The target is a Trm112 family protein from Gemmatimonadota.

Target sequence: MHVELLDTLRCPAPHEGSWLVATASRTEGRYLIEGTLGCPVCGAEYAIRDGAAWFGERDAAQGIAGAIKSEDEVTRLAALLGFDERGGLFLLEGTVAAMGEALADVSPARFILHAPPDQTPGHAIIRGAGDLVPLAEGILRGAAISRASGPLAAAAVRALALKGRLVAPADTPVPEGITILARDERNWVGERDAVVSQPVGLTRRR

Starting minibinder: QDRPIFIILRARDKEEAREIEDEIEEAYERAKDDDDDDELSPELLFKIVLPIVSRFQKEDEKDDGGGGPSYTVIIRFFV

Here is the predicted structure of the unmutated complex.
């Protein structure tokens, strides 16, 4: 994993989000290949294995890597996510993460891959997190999930910036804080609302 | 293998980053003296590092510095 992914990672355990300390026993330039992530709040330890951050023992069931070859599918997802020249940070979960390389070819966007198919190339890979999104709140411009999971969708929303887009399967429960922008038989696309944010003490900011 | 081990963590500001680094280095040197001949493992480093980082995070919450950390601290150890 690229060392900069640490800026975005947060402990997924049931406490207020905490930065993770990394120790890397094997690196290649700025990439952490083998090591450990540790939470200073709860003491949980997570593996860095073969350049991926592992938050559990296994991913949810997944398809075969490299199965997505259609230029039309890549173009469709880019449009749903609202790519533009500014780029930004995006989460791709499950089988849609297989399009990450092709999407990077047509956008300055950067991608975090959540439970990608085996052998999916990437510098920012999270595995074993299930329905958790172990990322800082508000850092994503967009997210696309392949599983129709209400908990996963809700977790993705917490990581979305204001006006960030969530692309999900059409039968996915729509989480709080999302206004639907478009829907068809395959997907809905929603946008994170400004007015749904929880009132919190400002002493936690910045 | 004679490869460096990196510890990567975040701090509130540059002054805290220096304090954390100093405490980790001191604690590491004490642990090395007490259990010398023990190889420098990631597990040993976490036993040293996590309590220190946890304490600074708790102090930050009390001091109303809770805007979150903004400095990356990279500490290199050779084993």
């Amino acid at each position: 994993m690229h060392v900069e992914l640490l800026d975005t990672l947060r402990c997924p355990a049931p406490h207020e989000g905490s930065w993770l300390v990394a120790t890397a026993s094997r690196t290649e330039g700025r990439y952490l290949i083998e090591g450990t992530l540790g939470c200073p709040v709860c003491g949980a330890e997570y593996a860095i294995r073969d350049g991926a951050a592992w938050f559990g023992e296994r991913d949810a069931a997944q398809g075969i890597a490299g199965a997505i070859k259609s230029e039309d599918e890549v173009t469709r997802l880019a449009a749903l996510l609202g790519f533009d020249e500014r780029g930004g940070l995006f989460l791709l979960e499950g089988t849609v993460a297989a399009m990450g390389e092709a999407l990077a070819d047509v956008s300055p966007a950067r991608f975090i891959l959540h439970a990608p198919p085996d052998q999916t190339p990437g510098h920012a890979i999270i595995r074993g997190a299930g329905d958790l999104v172990p990322l800082a709140e508000g850092i994503l411009r967009g997210a696309a999930i392949s599983r129709a999971s209400g908990p996963l969708a809700a977790a993705a929303v917490r990581a979305l910036a204001l006006k960030g887009r969530l692309v999900a399967p059409a039968d996915t429960p729509v989480p709080e804080g999302i206004t639907i922008l478009a829907r068809d038989e395959r997907n809905w696309v929603g946008e994170r609302d400004a007015v749904v944010s929880q009132p919190v003490g400002l002493t936690r900011r910045r | 293998q004679d490869r460096p081990i990196f510890i990567i963590l975040r701090a509130r500001d540059k002054e805290e980053a220096r304090e954390i680094e100093d405490e980790i280095e001191e604690a590491y040197e004490r642990a090395k003296d007490d259990d010398d001949d023990d190889e420098l493992s990631p597990e040993l480093l976490f036993k040293i590092v996590l309590p220190i980082v946890s304490r600074f995070q708790k102090e930050d919450e009390k001091d109303d510095g809770g805007g979150g950390p903004s400095y990356t601290v990279i500490i290199r150890f050779f084993v």

All structures and binding effects described here are computed predictions, not measurements.

Trial 1. What does Ile5→Val do in the binder's first strand?

Result: Predicted binding is stronger. Ile5 only grazes the target's Thr23 and Ala24, and the smaller valine grazes just Ala24. In the binder's second helix, Phe46 gains contact with target Glu45, though these small shifts do not clearly explain the improvement. This variant becomes the parent sequence, on which the next trial builds.

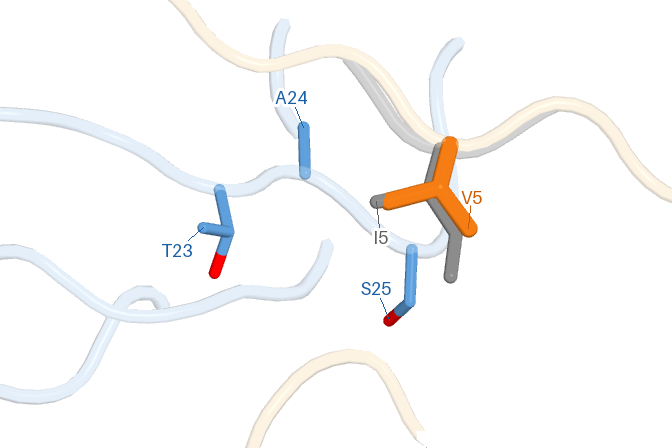
Ile5→Val beside target Thr23, Ala24 and Ser25, with the old side chain in gray, the new one in orange and target residues in blue. The close-ups each come from a single predicted structure, whose polar contacts are dashed; the text follows the consensus of the predictions, so the two can differ.

Trial 2. How does the binder fare with Leu9→Met, Pro42→Leu, Leu50→Met and Gly65→Asn?

Result: It comes out far behind in the prediction, with no reliable bound arrangement. In the parent sequence, Leu9 rests against target Val21, and Leu50, in the second helix, covers target Val21, Gly38 and Pro40. Pro42 and Gly65 make little or no contact. Flexible methionines may fit this nonpolar patch less well, but no single replacement can be blamed.

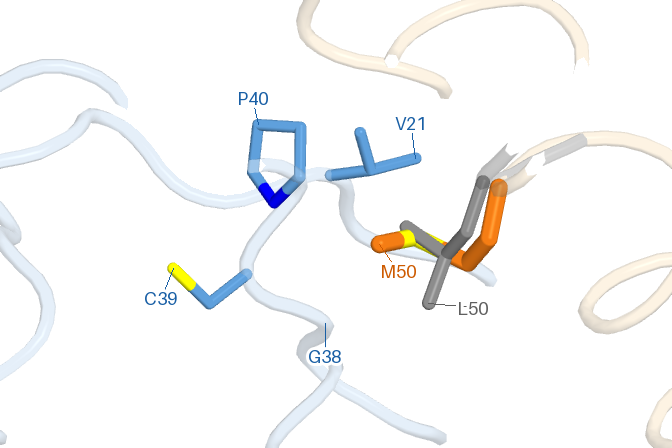
Leu50→Met with target Val21, Gly38, Cys39 and Pro40.

Trial 3. What happens with Val5→Phe and Val53→Phe?

Result: Predicted affinity falls sharply, and the complex cannot be modelled with confidence. Val5 lies at the edge of the interface, while Val53 sits against target Val21 and Pro40. An aromatic ring may be too bulky at either site.

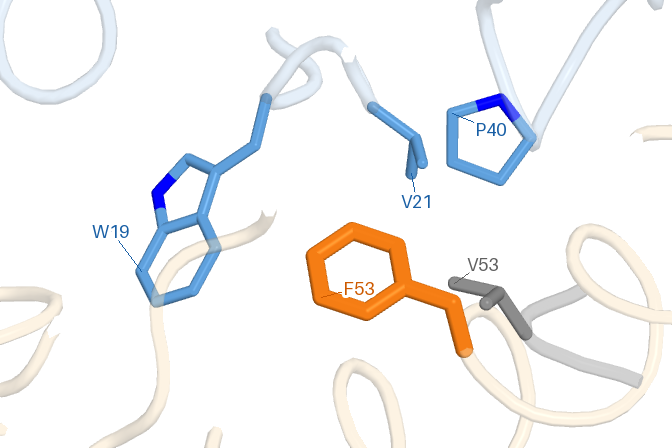
Val53→Phe with target Trp19, Val21 and Pro40.

Trial 4. What is the effect of Phe6→Leu and Phe46→Met?

Result: The modelled interaction gets much stronger. Leu6 keeps the backbone hydrogen bond to target Ala24, though it lacks the ring's contact with target Thr27 in this model. Met46 retains the phenylalanine's contacts with target Val21, Thr23, Thr36, Leu37, Gly38 and Glu45, and adds Ala22, which binder Ile8 no longer leans on. Binder Leu50 now reaches target Cys39, and binder Arg10 hydrogen-bonds to the backbone of target Asp7, although it also nears the target's own positively charged Arg10.

A pliable methionine may let the helix settle better against the target's strands, but the two replacements share the credit. Both join the parent sequence.

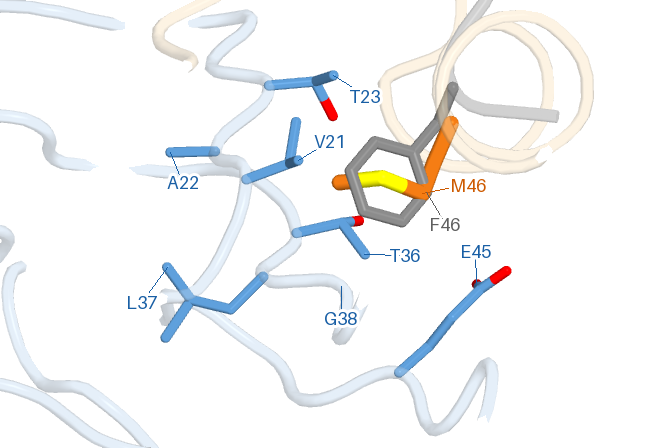
Phe46→Met with target Val21, Ala22, Thr23, Thr36, Leu37, Gly38 and Glu45.

Trial 5. Where do Pro42→Glu, Ser54→Gly, Ser70→Arg and Thr72→Lys take the design?

Result: It comes out ahead in the prediction. Lys72, on the binder's second strand, turns a glancing contact with target Asp7 into a salt bridge, and binder Lys47 forms another with target Glu45. Glu42 hydrogen-bonds to target Ser25, giving up the proline's backbone hydrogen bond to Thr23 and its contacts around that residue. Gly54 loses the serine's hydrogen bond to the backbone of target Pro40, Arg70 finds no lasting partner, and binder Pro69 leaves target Trp19.

The new charge pairs plausibly outweigh these losses. All four replacements are carried into the parent sequence.

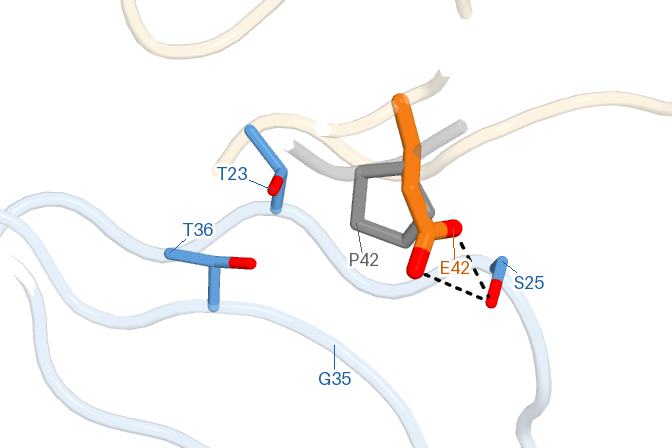
Pro42→Glu with target Thr23, Ser25, Gly35 and Thr36.

Trial 6. What comes of Ile74→Glu, in the second strand?

Result: Predicted binding is essentially unchanged, so the parent sequence stays. The glutamate forms a salt bridge with target Arg30 where the isoleucine had no regular contact. The pairing may only repay the cost of drawing two charges away from water.

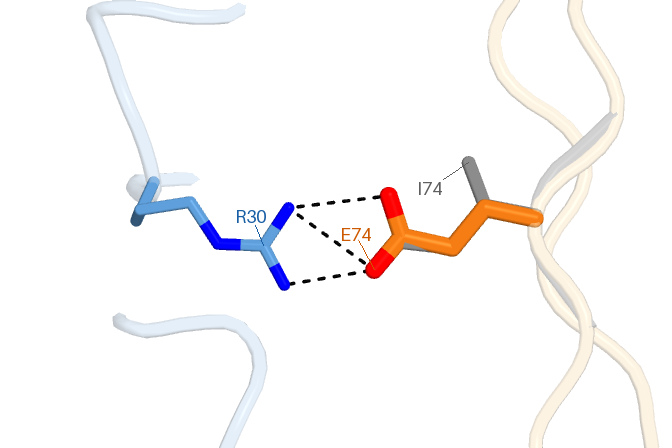
Ile74→Glu with target Arg30.

Trial 7. What does Tyr71→Arg do on the same strand?

Result: The predicted effect is neutral. Neither side chain engages the target, so the new charge has no partner there. Tyr71 is retained.

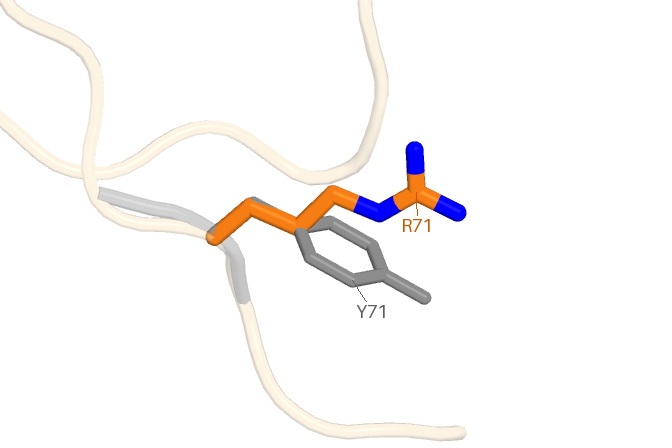
Tyr71→Arg, with no target residue close enough to be drawn.

Trial 8. How do Ile8→Lys and Leu50→Asn affect the interface?

Result: Predicted binding is much weaker. Lys8 keeps the first strand's backbone hydrogen bond to target Ala22 and gains a salt bridge with Asp7, but loses the isoleucine's contact with target Leu32. Asn50 hydrogen-bonds to the backbone of target Cys39 while letting go of Val21, Pro40 and Gly43. Binder Leu9 also slips off target Val21. The new polar bonds seem a poor exchange for buried nonpolar surface.

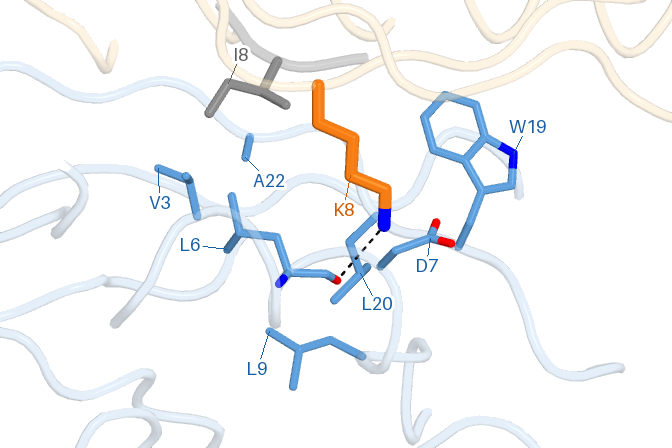
Ile8→Lys with target Val3, Leu6, Asp7, Leu9, Trp19, Leu20 and Ala22.

Trial 9. What follows from Glu42→Gly, Met46→Glu, Val49→Tyr and Leu50→Ile, all in the second helix?

Result: The predicted effect is strongly negative, and no dependable binding mode emerges. Glu46 would put a negative charge on a largely uncharged patch, next to target Glu45. Gly42 has no side chain to offer target Ser25, Tyr49 adds bulk near target Val21, and Ile50 reshapes a central contact. Any of these could contribute.

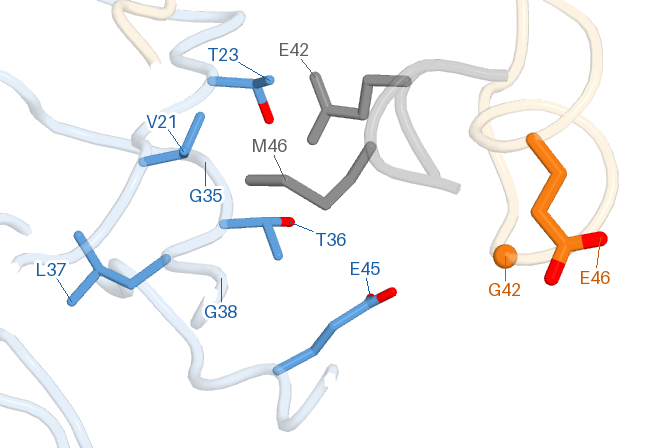
Met46→Glu and Glu42→Gly, laid onto the parent sequence's pose, with target Val21, Thr23, Gly35, Thr36, Leu37, Gly38 and Glu45.

Trial 10. What about Leu40→Ile, in the loop before that helix?

Result: Predicted affinity holds level. Both residues stay clear of the target, which fits the lack of effect, and Leu40 remains.

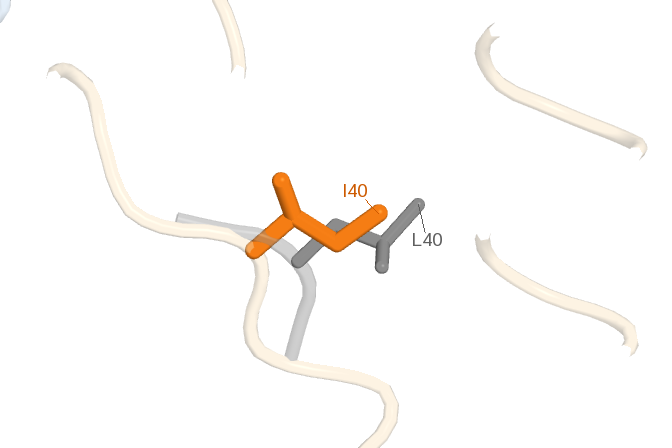
Leu40→Ile, with no target residue near enough to show.

Trial 11. How does the design respond to Leu50→Asp and Lys72→Arg?

Result: The modelled interaction gets far weaker. Asp50 still touches target Gly38 and Pro40, but loses Val21, Cys39 and Gly43 and sits near the like charge of target Glu45. Arg72 preserves the salt bridge with target Asp7 while approaching the positive Arg30. Both introduce possible repulsion, but the loss of the leucine's nonpolar cover looks the likelier main cause.

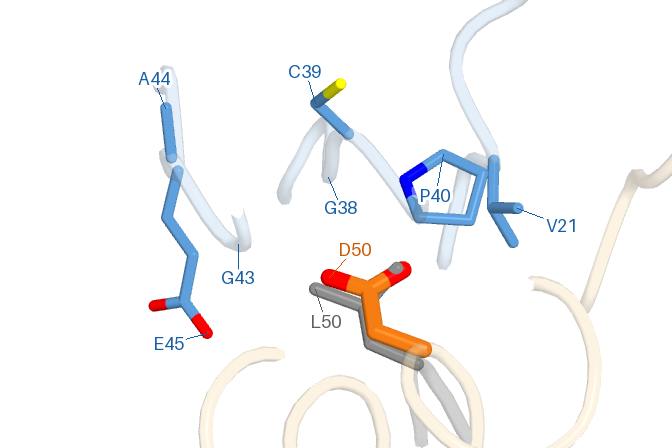
Leu50→Asp with target Val21, Gly38, Cys39, Pro40, Gly43, Ala44 and Glu45.

Trial 12. What does Arg18→Glu do in the binder's first helix?

Result: The variant is about even with the parent sequence in the prediction and is not kept. The charge is reversed, but at a position away from the interface.

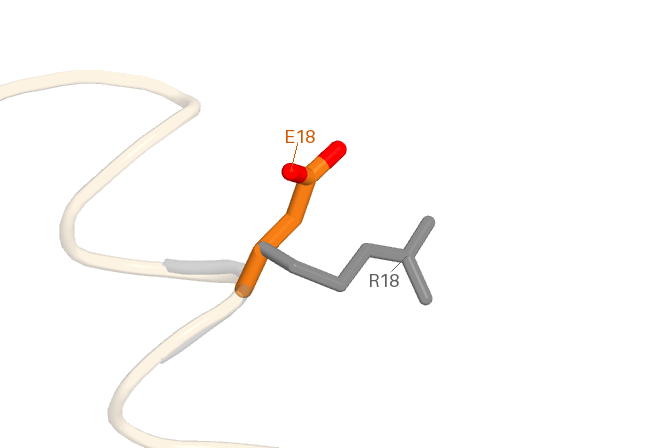
Arg18→Glu, with no target residue within drawing distance.

Trial 13. What is the outcome of Arg3→Met, Arg10→Lys, Met46→Tyr and Leu50→Ile?

Result: Predicted affinity falls a long way. Of the methionine's broad footprint on the target, Tyr46 keeps only Glu45, and Ile50 holds just Val21 and Gly38. Binder Lys47 loses its salt bridge too. Lys10 still pairs with target Asp7 and lies against Trp19, but drops the hydrogen bond to the Asp7 backbone, while Met3 gives up a faint touch on target Ser25. The pattern suggests that the helix needs the right shapes at 46 and 50, beyond mere hydrophobicity.

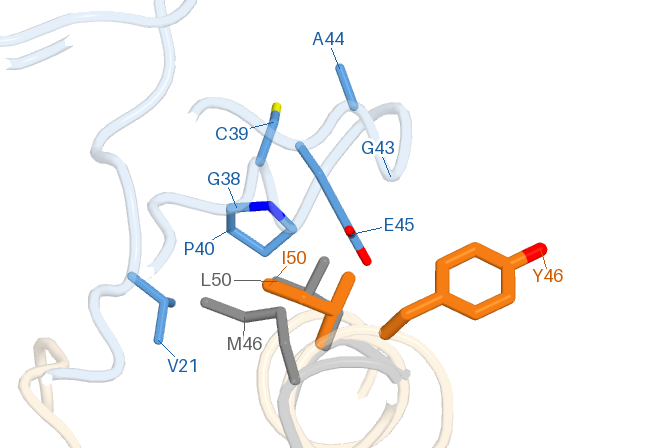
Met46→Tyr and Leu50→Ile with target Val21, Gly38, Cys39, Pro40, Gly43, Ala44 and Glu45.

Trial 14. What do Ile7→Val and Lys72→Thr change?

Result: The variant comes out behind in the prediction. Val7 brushes target Val21, Ala22 and Thr23 just as the isoleucine does. Thr72, short and uncharged, cannot keep the salt bridge to target Asp7, and the one between binder Lys47 and target Glu45 also disappears. Both bridges arrived in trial 5, which supports their value without isolating it.

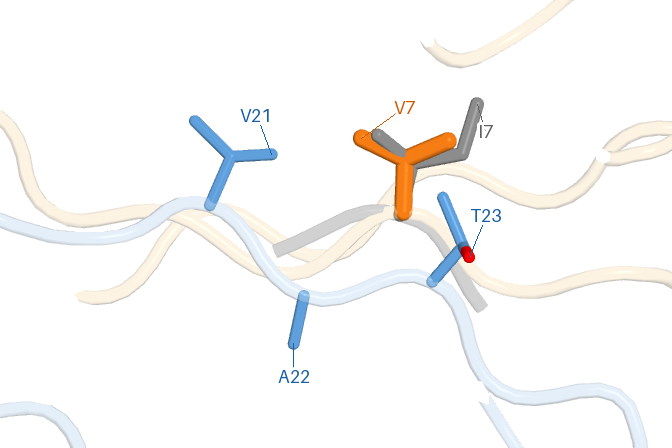
Ile7→Val with target Val21, Ala22 and Thr23.

Trial 15. What happens with Asp64→Gly, in the loop before the second strand?

Result: The modelled interaction is much the same. Neither residue makes lasting contact with the target, and the parent sequence keeps its aspartate.

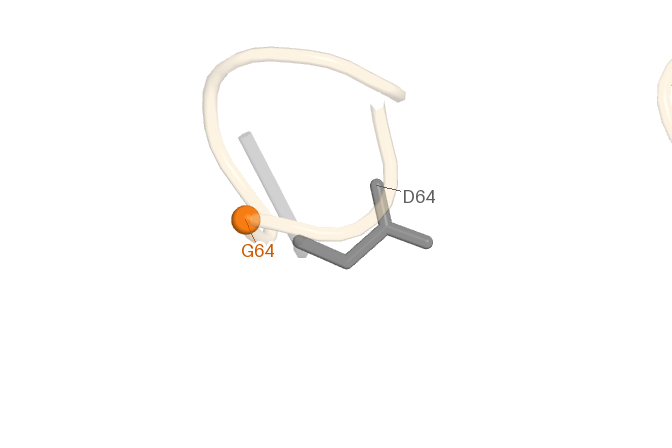
Asp64→Gly, with no target residue close enough to appear.

Trial 16. How do Arg3→Trp, Ile8→Thr, Arg10→Ile and Lys47→Thr play out?

Result: Predicted binding is far weaker. Ile10 still lies against target Trp19 but cannot bond to Asp7, and Thr47 loses the salt bridge to target Glu45. Thr8 adds a hydrogen bond to the backbone of target Ala22 yet no longer reaches Leu32, and Trp3 does not engage the target. Losing charge pairs and nonpolar contact together probably explains the drop.

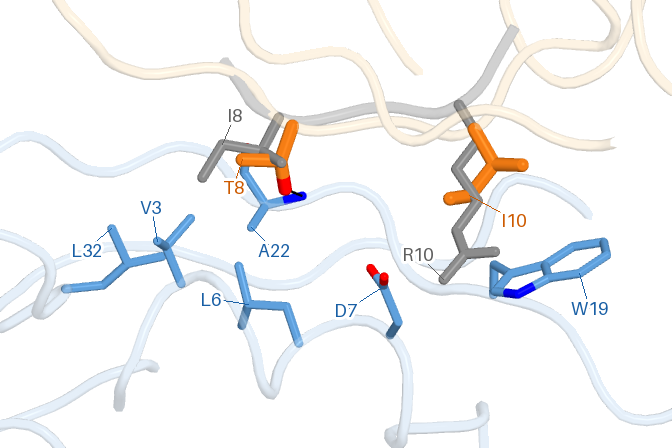
Ile8→Thr and Arg10→Ile with target Val3, Leu6, Asp7, Trp19, Ala22 and Leu32.

Trial 17. What do Arg10→Pro and Gln57→Met bring?

Result: Predicted affinity falls. Pro10 keeps contact with target Trp19 but loses the arginine's salt bridge and hydrogen bond to Asp7. Met57, in the second helix, trades a hydrogen bond to target Trp19 for contact with Pro40, and binder Lys47 again parts from target Glu45. This side of the interface seems to benefit from polar partners.

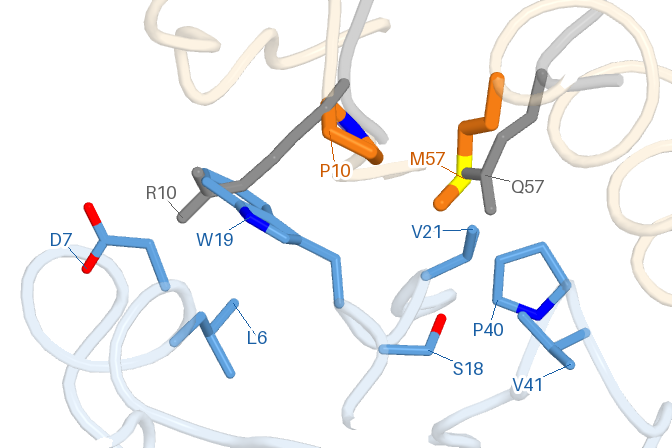
Arg10→Pro and Gln57→Met with target Leu6, Asp7, Ser18, Trp19, Val21, Pro40 and Val41.

Trial 18. How does the binder fare with Leu6→Ile, Ile8→Tyr, Leu9→Asp and Leu50→Pro?

Result: The predicted effect is heavily negative, leaving no trustworthy model of the complex. Positions 6 and 8 normally pair the binder's strand with target Ala24 and Ala22, and both change shape. Asp9 would put a charge where leucine meets target Trp19 and Val21, and Pro50 is likely to distort the helix. The individual effects cannot be separated.

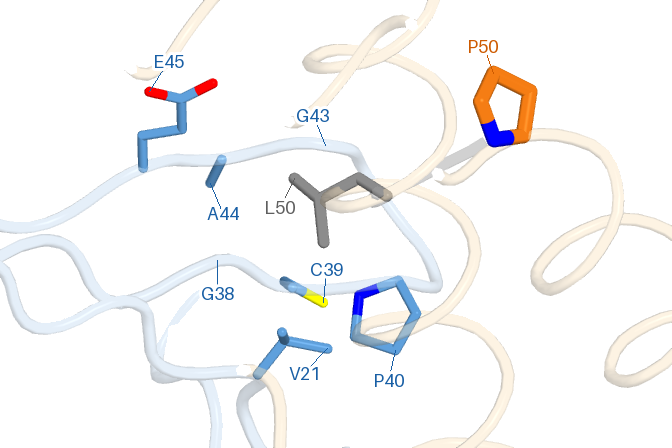
Leu50→Pro, laid onto the parent sequence's pose, with target Val21, Gly38, Cys39, Pro40, Gly43, Ala44 and Glu45.

The best design overall is the parent sequence from trial 5, which combines Ile5→Val, Phe6→Leu, Pro42→Glu, Phe46→Met, Ser54→Gly, Ser70→Arg and Thr72→Lys. Its interface is confidently modelled, and its predicted binding is much stronger than that of the starting design.

Final sequence: QDRPVLIILRARDKEEAREIEDEIEEAYERAKDDDDDDELSEELLMKIVLPIVGRFQKEDEKDDGGGGPRYKVIIRFFV

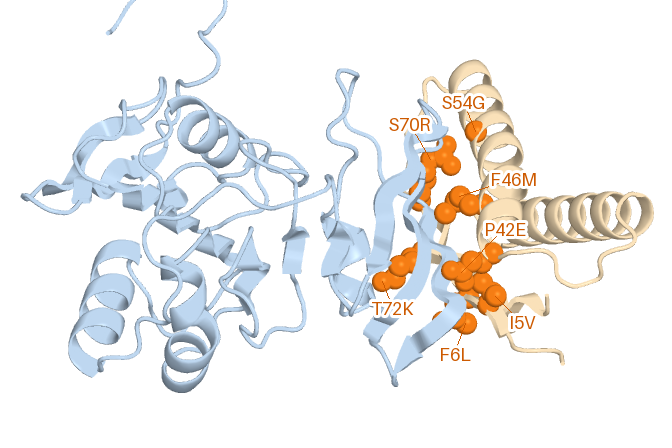
The whole final complex, with the target in pale blue, the binder in pale orange and side chains that differ from the start as orange spheres.

The predictions favor a binder that lays a strand along the target and a helix beside it. In the strand, Leu6 and Ile8 make backbone hydrogen bonds to target Ala24 and Ala22. Medium-sized nonpolar side chains suit this stretch, with Ile8 against target Leu6 and Leu32, and Leu9 against target Trp19 and Val21. In the helix, flexible Met46, Leu50 and compact Val53 cover the target's surface from Val21 to Thr23 and from Thr36 to Pro40. Every variant lacking Leu50 is predicted to bind much more weakly, although each carries other replacements too.

Around this core, the predictions favor positive side chains at binder positions 10 and 72 for target Asp7, and at 47 for target Glu45. Binder Glu42 and Gln57 supply hydrogen bonds to target Ser25 and Trp19. The changes to avoid appear to be polar or charged residues at 8, 9, 46 and 50, aromatic bulk in the helix's contact face, and proline in the middle of that helix. An added salt bridge does not guarantee a predicted gain, and the replacements tried alone away from the interface make little difference.